# A minibinder for an alkylphosphonate utilization protein

The target is a bacterial alkylphosphonate utilization protein, or possibly one domain of it. Its binding site is mostly loops and rich in lysine. All structures and binding effects here are computed, not measured.

Target sequence: MTGLTDIMSGMSEANFPPCPECGSEYTYEMDPLLVCPECGHEWDPAAPAEDEGPVIKDSVGNVLADGDSVTVVKTLKVKGASQPIKAGTTVRNIRLVDASDGHDIDARVEGFGQMKLKSSIVKKI

Starting binder, 93 residues: NNFPFHYKESAIVEITLPREENSNLWVTVWVGNKIVDVYAEYDYYYDTVEVLAFLDDGDPHDGEEIEVKPEDVKVDFDGDYVTVTAKIEVELQ

Predicted complex (target, then binder):
């Protein structure tokens, strides 16, 4: 019942992922890239994701993500605030943002409201 | 001498706080060509003072703390007031 190996070799389709740009299932291989005939996108399926963006790390090298909680490791004067943020303050539910000045955390800090912080002065809990 | 040196500048700041409850005060001083924001806080329940200093380098969000040595801080309790005298040092760039 199972003697048609030549047919199977002709039917050995690679299950290529759909095009990440348009979702086409007609992607094909063009050494070593995959190509979408619908939108013309070409990519290396073995490469890391191209839109991975910069990795944001805390003061000791832990990778940060949206929703993380952190501790402030350095006492800060906050513009417009009546008191500094003391080292040891917990900040919950951070959001990572792209900021050229290094203030790459957006979070609500109790007593200070919504504000920006540097990832270099926090530590992931 | 043609080599750049790391020089320190200092200034003395005096801050007076009411002593009948928790209190705090900000004072801005020039130290050399640097602007320093000095924070003093009185804790009524422990009868203690904390002094902090922050460099104003133009950052729109926050200021970095600079060291205030304990030996550079004097605290004088006078009835209803506490007076803090602190030497604030900065390095010139």
């Amino acid at each position: 019942m199972t003697g048609l190996t030549d047919i199977m070799s002709g039917m050995s389709e690679a299950n290529f992922p759909p095009c990440p740009e348009c979702g086409s299932e007609y992607t094909y291989e063009m050494d070593p890239l995959l190509v979408c005939p619908e939108c013309g996108h070409e990519w290396d399926p073995a490469a890391p994701a191209e839109d991975e963006g910069p990795v944001i790390k805390d003061s000791v090298g832990n990778v940060l993500a949206d929703g993380d909680s952190v501790t402030v490791v350095k006492t800060l004067k906050v513009k417009g605030a009546s008191q500094p943020i003391k080292a040891g303050t917990t900040v919950r539910n951070i959001r990572l943002v792209d900021a050229s000045d290094g203030h790459d955390i957006d979070a609500r800090v109790e007593g200070f409201g919504q504000m920006k912080l540097k990832s270099s002065i926090v530590k992931k809990i | 001498n043609n080599f750049p040196f790391h020089y320190k500048e200092s200034a003395i700041v005096e801050i007076t706080l009411p002593r009948e409850e928790n209190s705090n005060l900000w004072v801005t001083v020039w130290v050399g060509n640097k602007i320093v924001d000095v924070y003093a806080e009185y804790d009524y329940y422990y009868d203690t003072v904390e002094v902090l200093a922050f460099l104003d380098d133009g950052d729109p969000h926050d200021g970095e703390e600079i060291e205030v040595k304990p030996e550079d801080v004097k605290v004088d309790f006078d009835g209803d007031y506490v007076t803090v005298t602190a030497k604030i040092e900065v390095e010139l760039q």

The binder's strands initially face the target stretch from T75 to K86, while a binder loop, D59 to E65, also reaches target K74, H103 and K118. Each mutant is made from, and compared with, the best design so far: the incumbent.

## F54V

Provided F54V is present, the binder's hold is predicted to loosen. Binder F54, on strand 4, rests against target T75, L76, K77 and P84. The mutant has no reliable pose, but valine is probably too small to cover that patch. The starting design remains the incumbent.

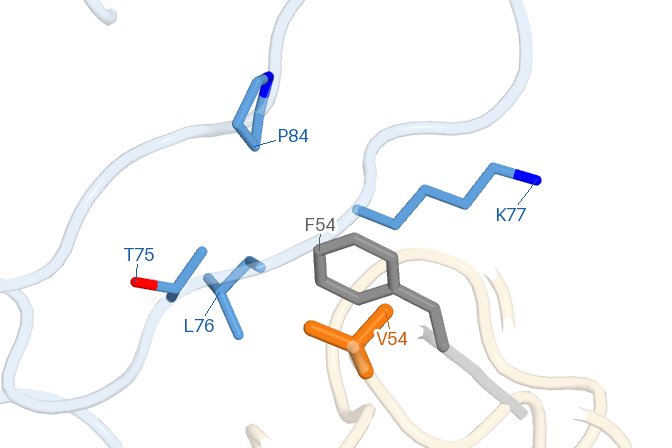
F54V near target T75, L76, K77 and P84, with the old side chain gray, the new one orange and target residues blue. Throughout, dashed lines are the polar contacts of just the one model drawn; the discussion ignores those that don't recur across predictions.

## D59Y and D62Y

With D59Y and D62Y in place, predicted binding falls sharply. In the binder loop, D59 forms a salt bridge with target K118, while D62 touches L76 and hydrogen-bonds to H103. The mutant cannot be placed with confidence. Bulky, neutral rings may suit this basic patch poorly, though neither mutation can be blamed alone. Both are dropped.

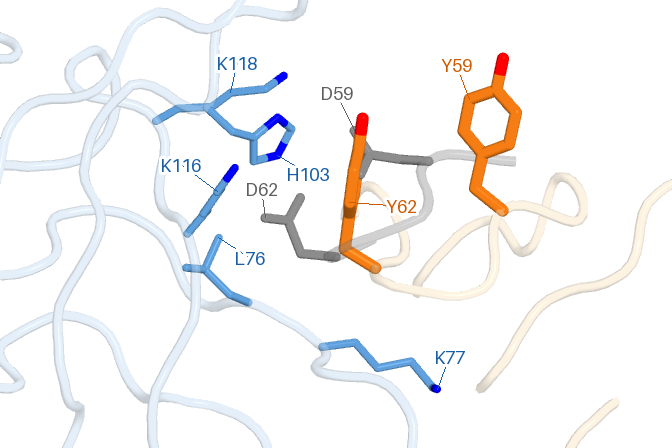
D59Y and D62Y near target L76, K77, H103, K116 and K118.

## L55V

What L55V does to modelled binding is weaken it. Neither side chain at this strand 4 position keeps contact with the target. Yet binder W26 loses target Q83, F54 loses P84, and H61 loses its backbone hydrogen bond with K79. The effect seems indirect, perhaps through the binder's own packing. L55 stays.

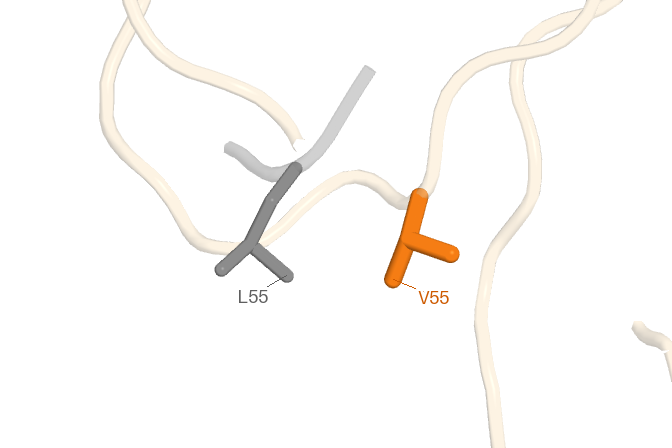
L55V, with no target residue near enough to draw.

## E50W

Once E50W is introduced, the design is expected to be a weaker binder. Binder E50, on strand 4, pairs with target K86. No dependable pose emerges with tryptophan, whose large ring may fit badly here; this mutant cannot separate added bulk from lost charge. E50 stays.

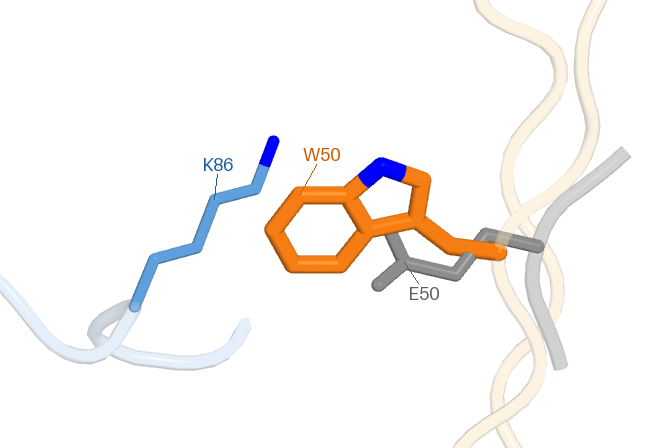
E50W beside target K86.

## G63S and L92Q

The G63S and L92Q mutant is predicted to associate less readily than the incumbent. Binder G63, in the loop, shares a backbone hydrogen bond with target K77, while L92, on strand 6, has no lasting target contact. The new pose is uncertain, so the loss could arise at the loop or within the binder's fold. The pair is rejected.

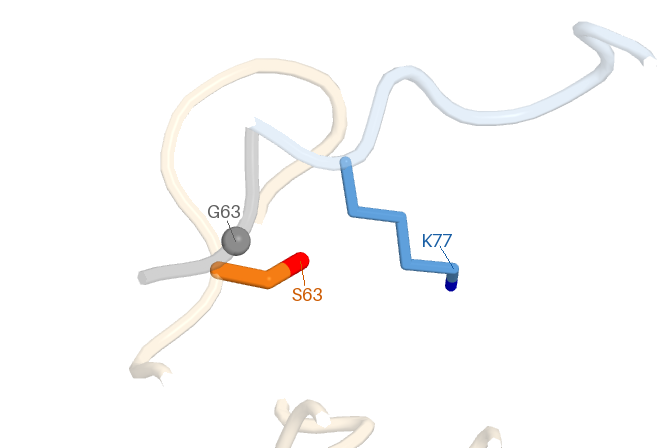
G63S beside target K77.

## P60T and E64W

Computed binding with P60T and E64W worsens. Both lie in the binder loop, where P60 grazes target K79 and E64 forms a salt bridge with K74. Removing proline can relax a loop, and tryptophan adds bulk, but without a trustworthy pose the cause stays open. Neither is kept.

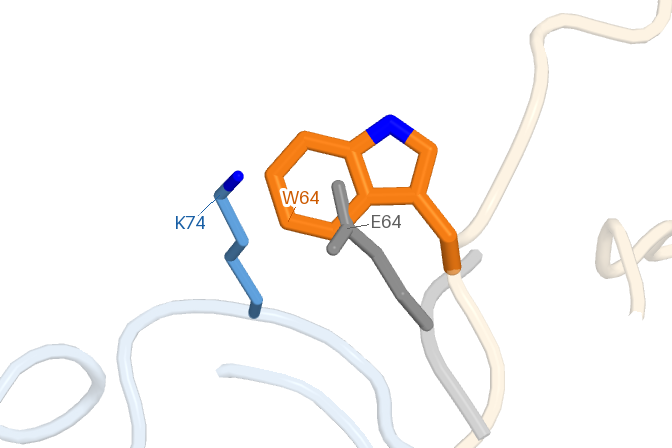
E64W beside target K74.

## D37T

Provided D37T is present, the modelled hold loosens. Binder D37, on strand 3, lies against target K77 and forms a salt bridge with it. The mutant finds no convincing pose. Threonine is uncharged, which suggests that this lysine needs an acidic partner. D37 stays.

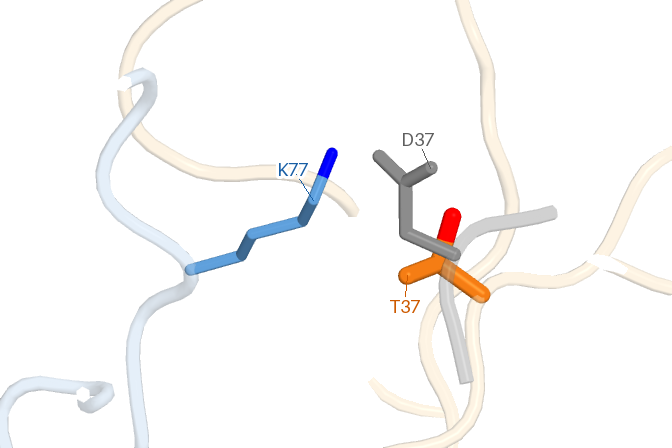
D37T beside target K77.

## L52Y

With L52Y in place, predicted binding rises. Binder L52, on strand 4, only brushes target T75, P84 and K86, whereas tyrosine settles against T75 and K86. The longer side chain apparently closes a gap, offering a flat ring to threonine's methyl group and lysine's hydrocarbon stem. This mutant becomes the incumbent.

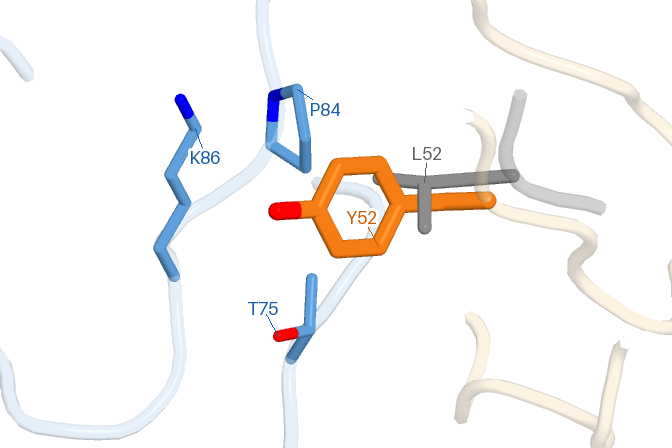
L52Y near target T75, P84 and K86.

## H61Q and G63S

What H61Q and G63S do to predicted binding is strengthen it greatly. Before, binder H61 touches target H103 and bonds backbone to backbone with K79, as G63 does with K77. Now the pose shifts. Q61 nestles against target L76, L117 and K118 and hydrogen-bonds to the backbone of K116 and K118. The binder backbone at P60, Q61 and S63 hydrogen-bonds to target K74.

Nearby, binder D59 takes over the bond to target H103 from D62, which now lies against K118. Binder E64 gives up its salt bridge with K74, and W26 leaves Q83.

Glutamine's flexible amide can both donate and accept hydrogen bonds, which plausibly suits the exposed target backbone. Neither mutation is tested alone, however, and G63S has already appeared in a losing pair, so the credit is shared. Both join L52Y in the new incumbent.

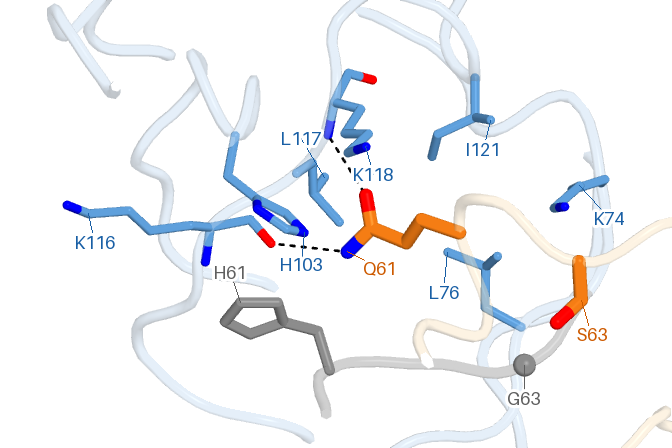
H61Q and G63S near target K74, L76, H103, K116, L117, K118 and I121, with the old binder overlaid on the new pose.

## E50D and F54W

Once E50D and F54W are introduced, the design is expected to bind far more weakly. On strand 4, the shorter D50 no longer reaches target K86. W54 keeps T75 and P84 and hydrogen-bonds to the T75 backbone, but loses L76 and K77. Binder P60 and E65 also lose their contacts with target K74. The larger ring may unsettle the loop, though it is not tested alone. Both are discarded.

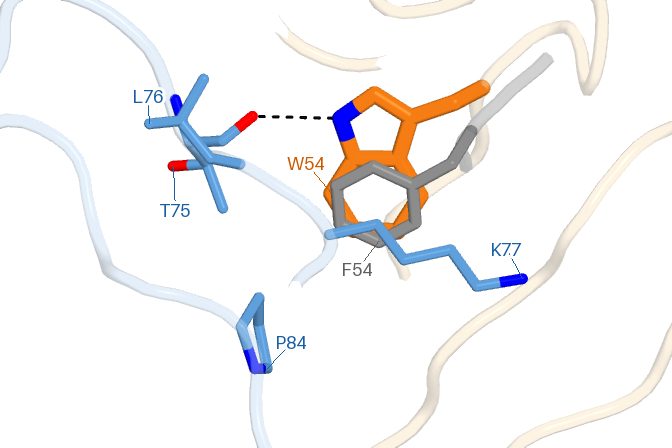
F54W near target T75, L76, K77 and P84.

## E50Q

The E50Q mutant is predicted to associate about as readily as the incumbent. The salt bridge to target K86 disappears, while binder W26 regains Q83. That bridge thus seems dispensable, perhaps because binder E41 also pairs with K86. This points toward bulk as the trouble with E50W, and toward F54W in the previous pair. The incumbent keeps E50.

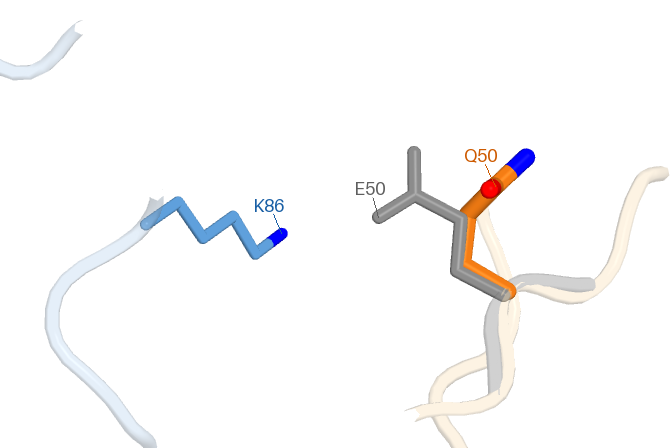
E50Q beside target K86.

## E41N and F54L

Computed binding with E41N and F54L worsens greatly. On strand 3, binder E41 loses its salt bridge with target K86, and asparagine merely skims Q83. Of phenylalanine's partners, L54 retains only K77, and binder P60 and E65 again release K74. Lost charge and reduced coverage could each contribute. Neither mutation is kept.

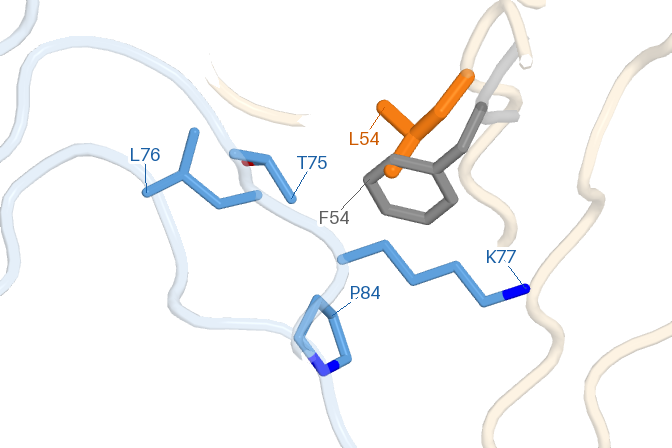
F54L near target T75, L76, K77 and P84.

## Y39D

Provided Y39D is present, the predicted hold loosens considerably. Binder Y39, on strand 3, lies against target Q83 and P84; aspartate only grazes these and S82. Binder N24 gains contact with S82 and Y52 with P84, but P60 and E65 lose K74. Aromatic rings stack well on proline, and a small acid probably cannot replace that surface. Y39 stays.

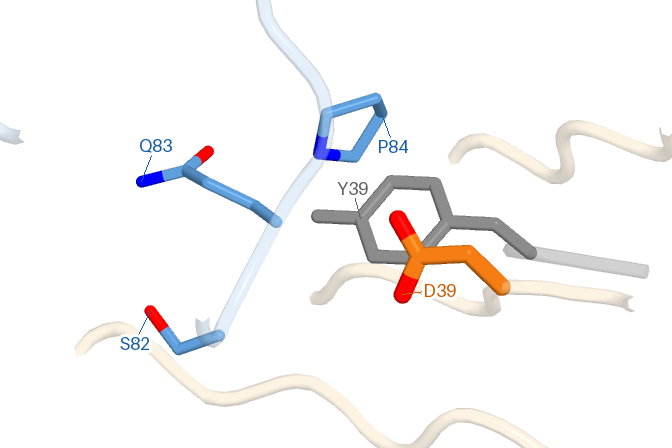
Y39D near target S82, Q83 and P84.

## N24L and F54R

With N24L and F54R in place, modelled binding falls steeply. On strand 2, binder N24 lightly touches target S82 and Q83, whereas leucine meets P84 and K86. R54 leaves phenylalanine's patch, bonding to the T75 backbone and bringing its positive charge close to K74.

New links form, including a salt bridge from binder D56 to target K77, but Y39 loses Q83 and P84, and W26 loses its bond to S82. Charge repulsion and lost aromatic packing are plausible causes, although N24L may contribute. The incumbent stands.

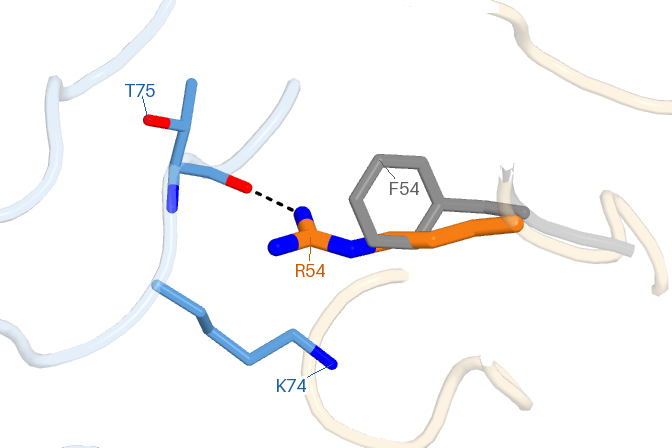
F54R near target K74 and T75, with the old binder overlaid on the new pose.

## E41Y and F54W

What E41Y and F54W do to predicted binding is weaken it severely. Binder Y41 makes no lasting target contact, and Y52 also loses K86. W54 bonds to the target's T75 backbone and covers T75, K77 and P84, but misses L76. Binder P60 and E65 lose K74, as in the other F54W pair. Tryptophan again seems a poor fit, though the lost E41 salt bridge may matter too. Both are rejected.

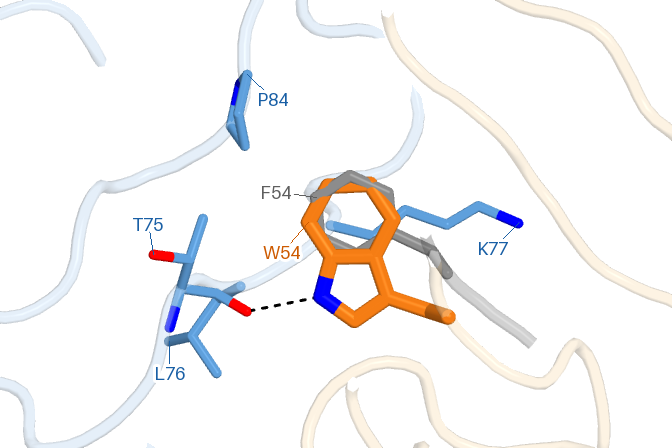
F54W near target T75, L76, K77 and P84.

## E41Q and Y52V

Once E41Q and Y52V are introduced, the design is expected to be a much weaker binder. Binder Q41 trades the salt bridge for a glancing contact with target Q83, and V52 keeps only T75. Both positions thus let go of K86, which likely explains the drop, though their shares are unknown. Neither is carried forward.

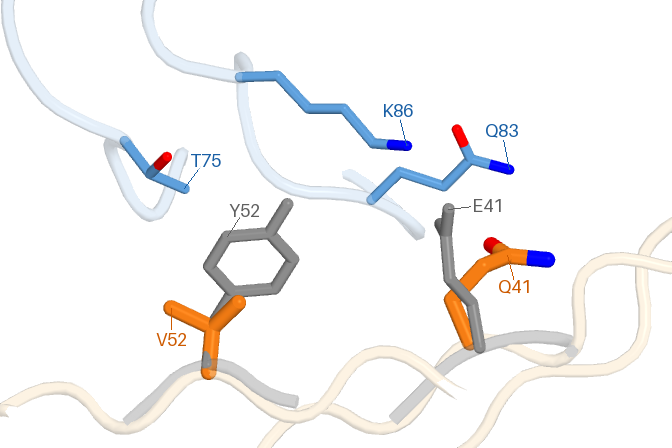
E41Q and Y52V near target T75, Q83 and K86.

## E65I

The E65I mutant is predicted to associate about as readily as the incumbent. At this binder loop position, glutamate and isoleucine both lean against target K74, so the contact apparently needs no charge. E65 is retained.

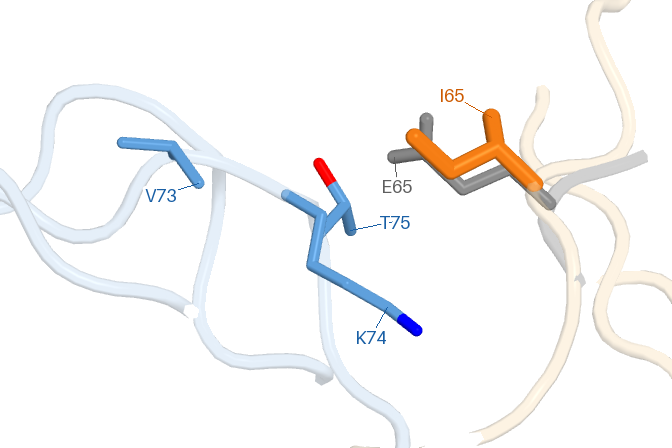
E65I near target V73, K74 and T75.

## The final design

The best design carries L52Y, H61Q and G63S. It is predicted to bind far better than the start, and its interface is modelled with confidence.

Final sequence: NNFPFHYKESAIVEITLPREENSNLWVTVWVGNKIVDVYAEYDYYYDTVEVYAFLDDGDPQDSEEIEVKPEDVKVDFDGDYVTVTAKIEVELQ

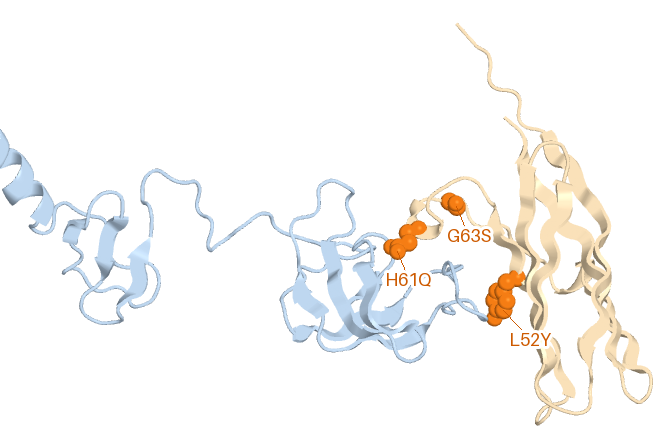
The final complex, with the target pale blue, the binder pale orange and the changed side chains as orange spheres.

## What this target wants

The predictions favor aromatic side chains on the binder's strands: Y39 against target Q83 and P84, Y52 against T75 and K86, and F54 across T75, L76, K77 and P84. W26, never mutated, adds contacts with K77 and S82. Acids are favored at D37, facing target K77, and probably at E41, facing K86, although E41 changes only in pairs.

In the binder loop, the models favor Q61 with S63, an arrangement that bonds to target K74 and the backbone of K116 and K118. D59 bonds to H103, and D62 forms a salt bridge with K118. Charge appears optional at binder positions 50 and 65.

The predictions argue against shrinking binder residues 39, 52 or 55, against tryptophan at 50, and against replacing both loop aspartates with tyrosine. Position 54 is best left as phenylalanine: every mutant with a smaller, larger or positively charged residue there is predicted to bind less well.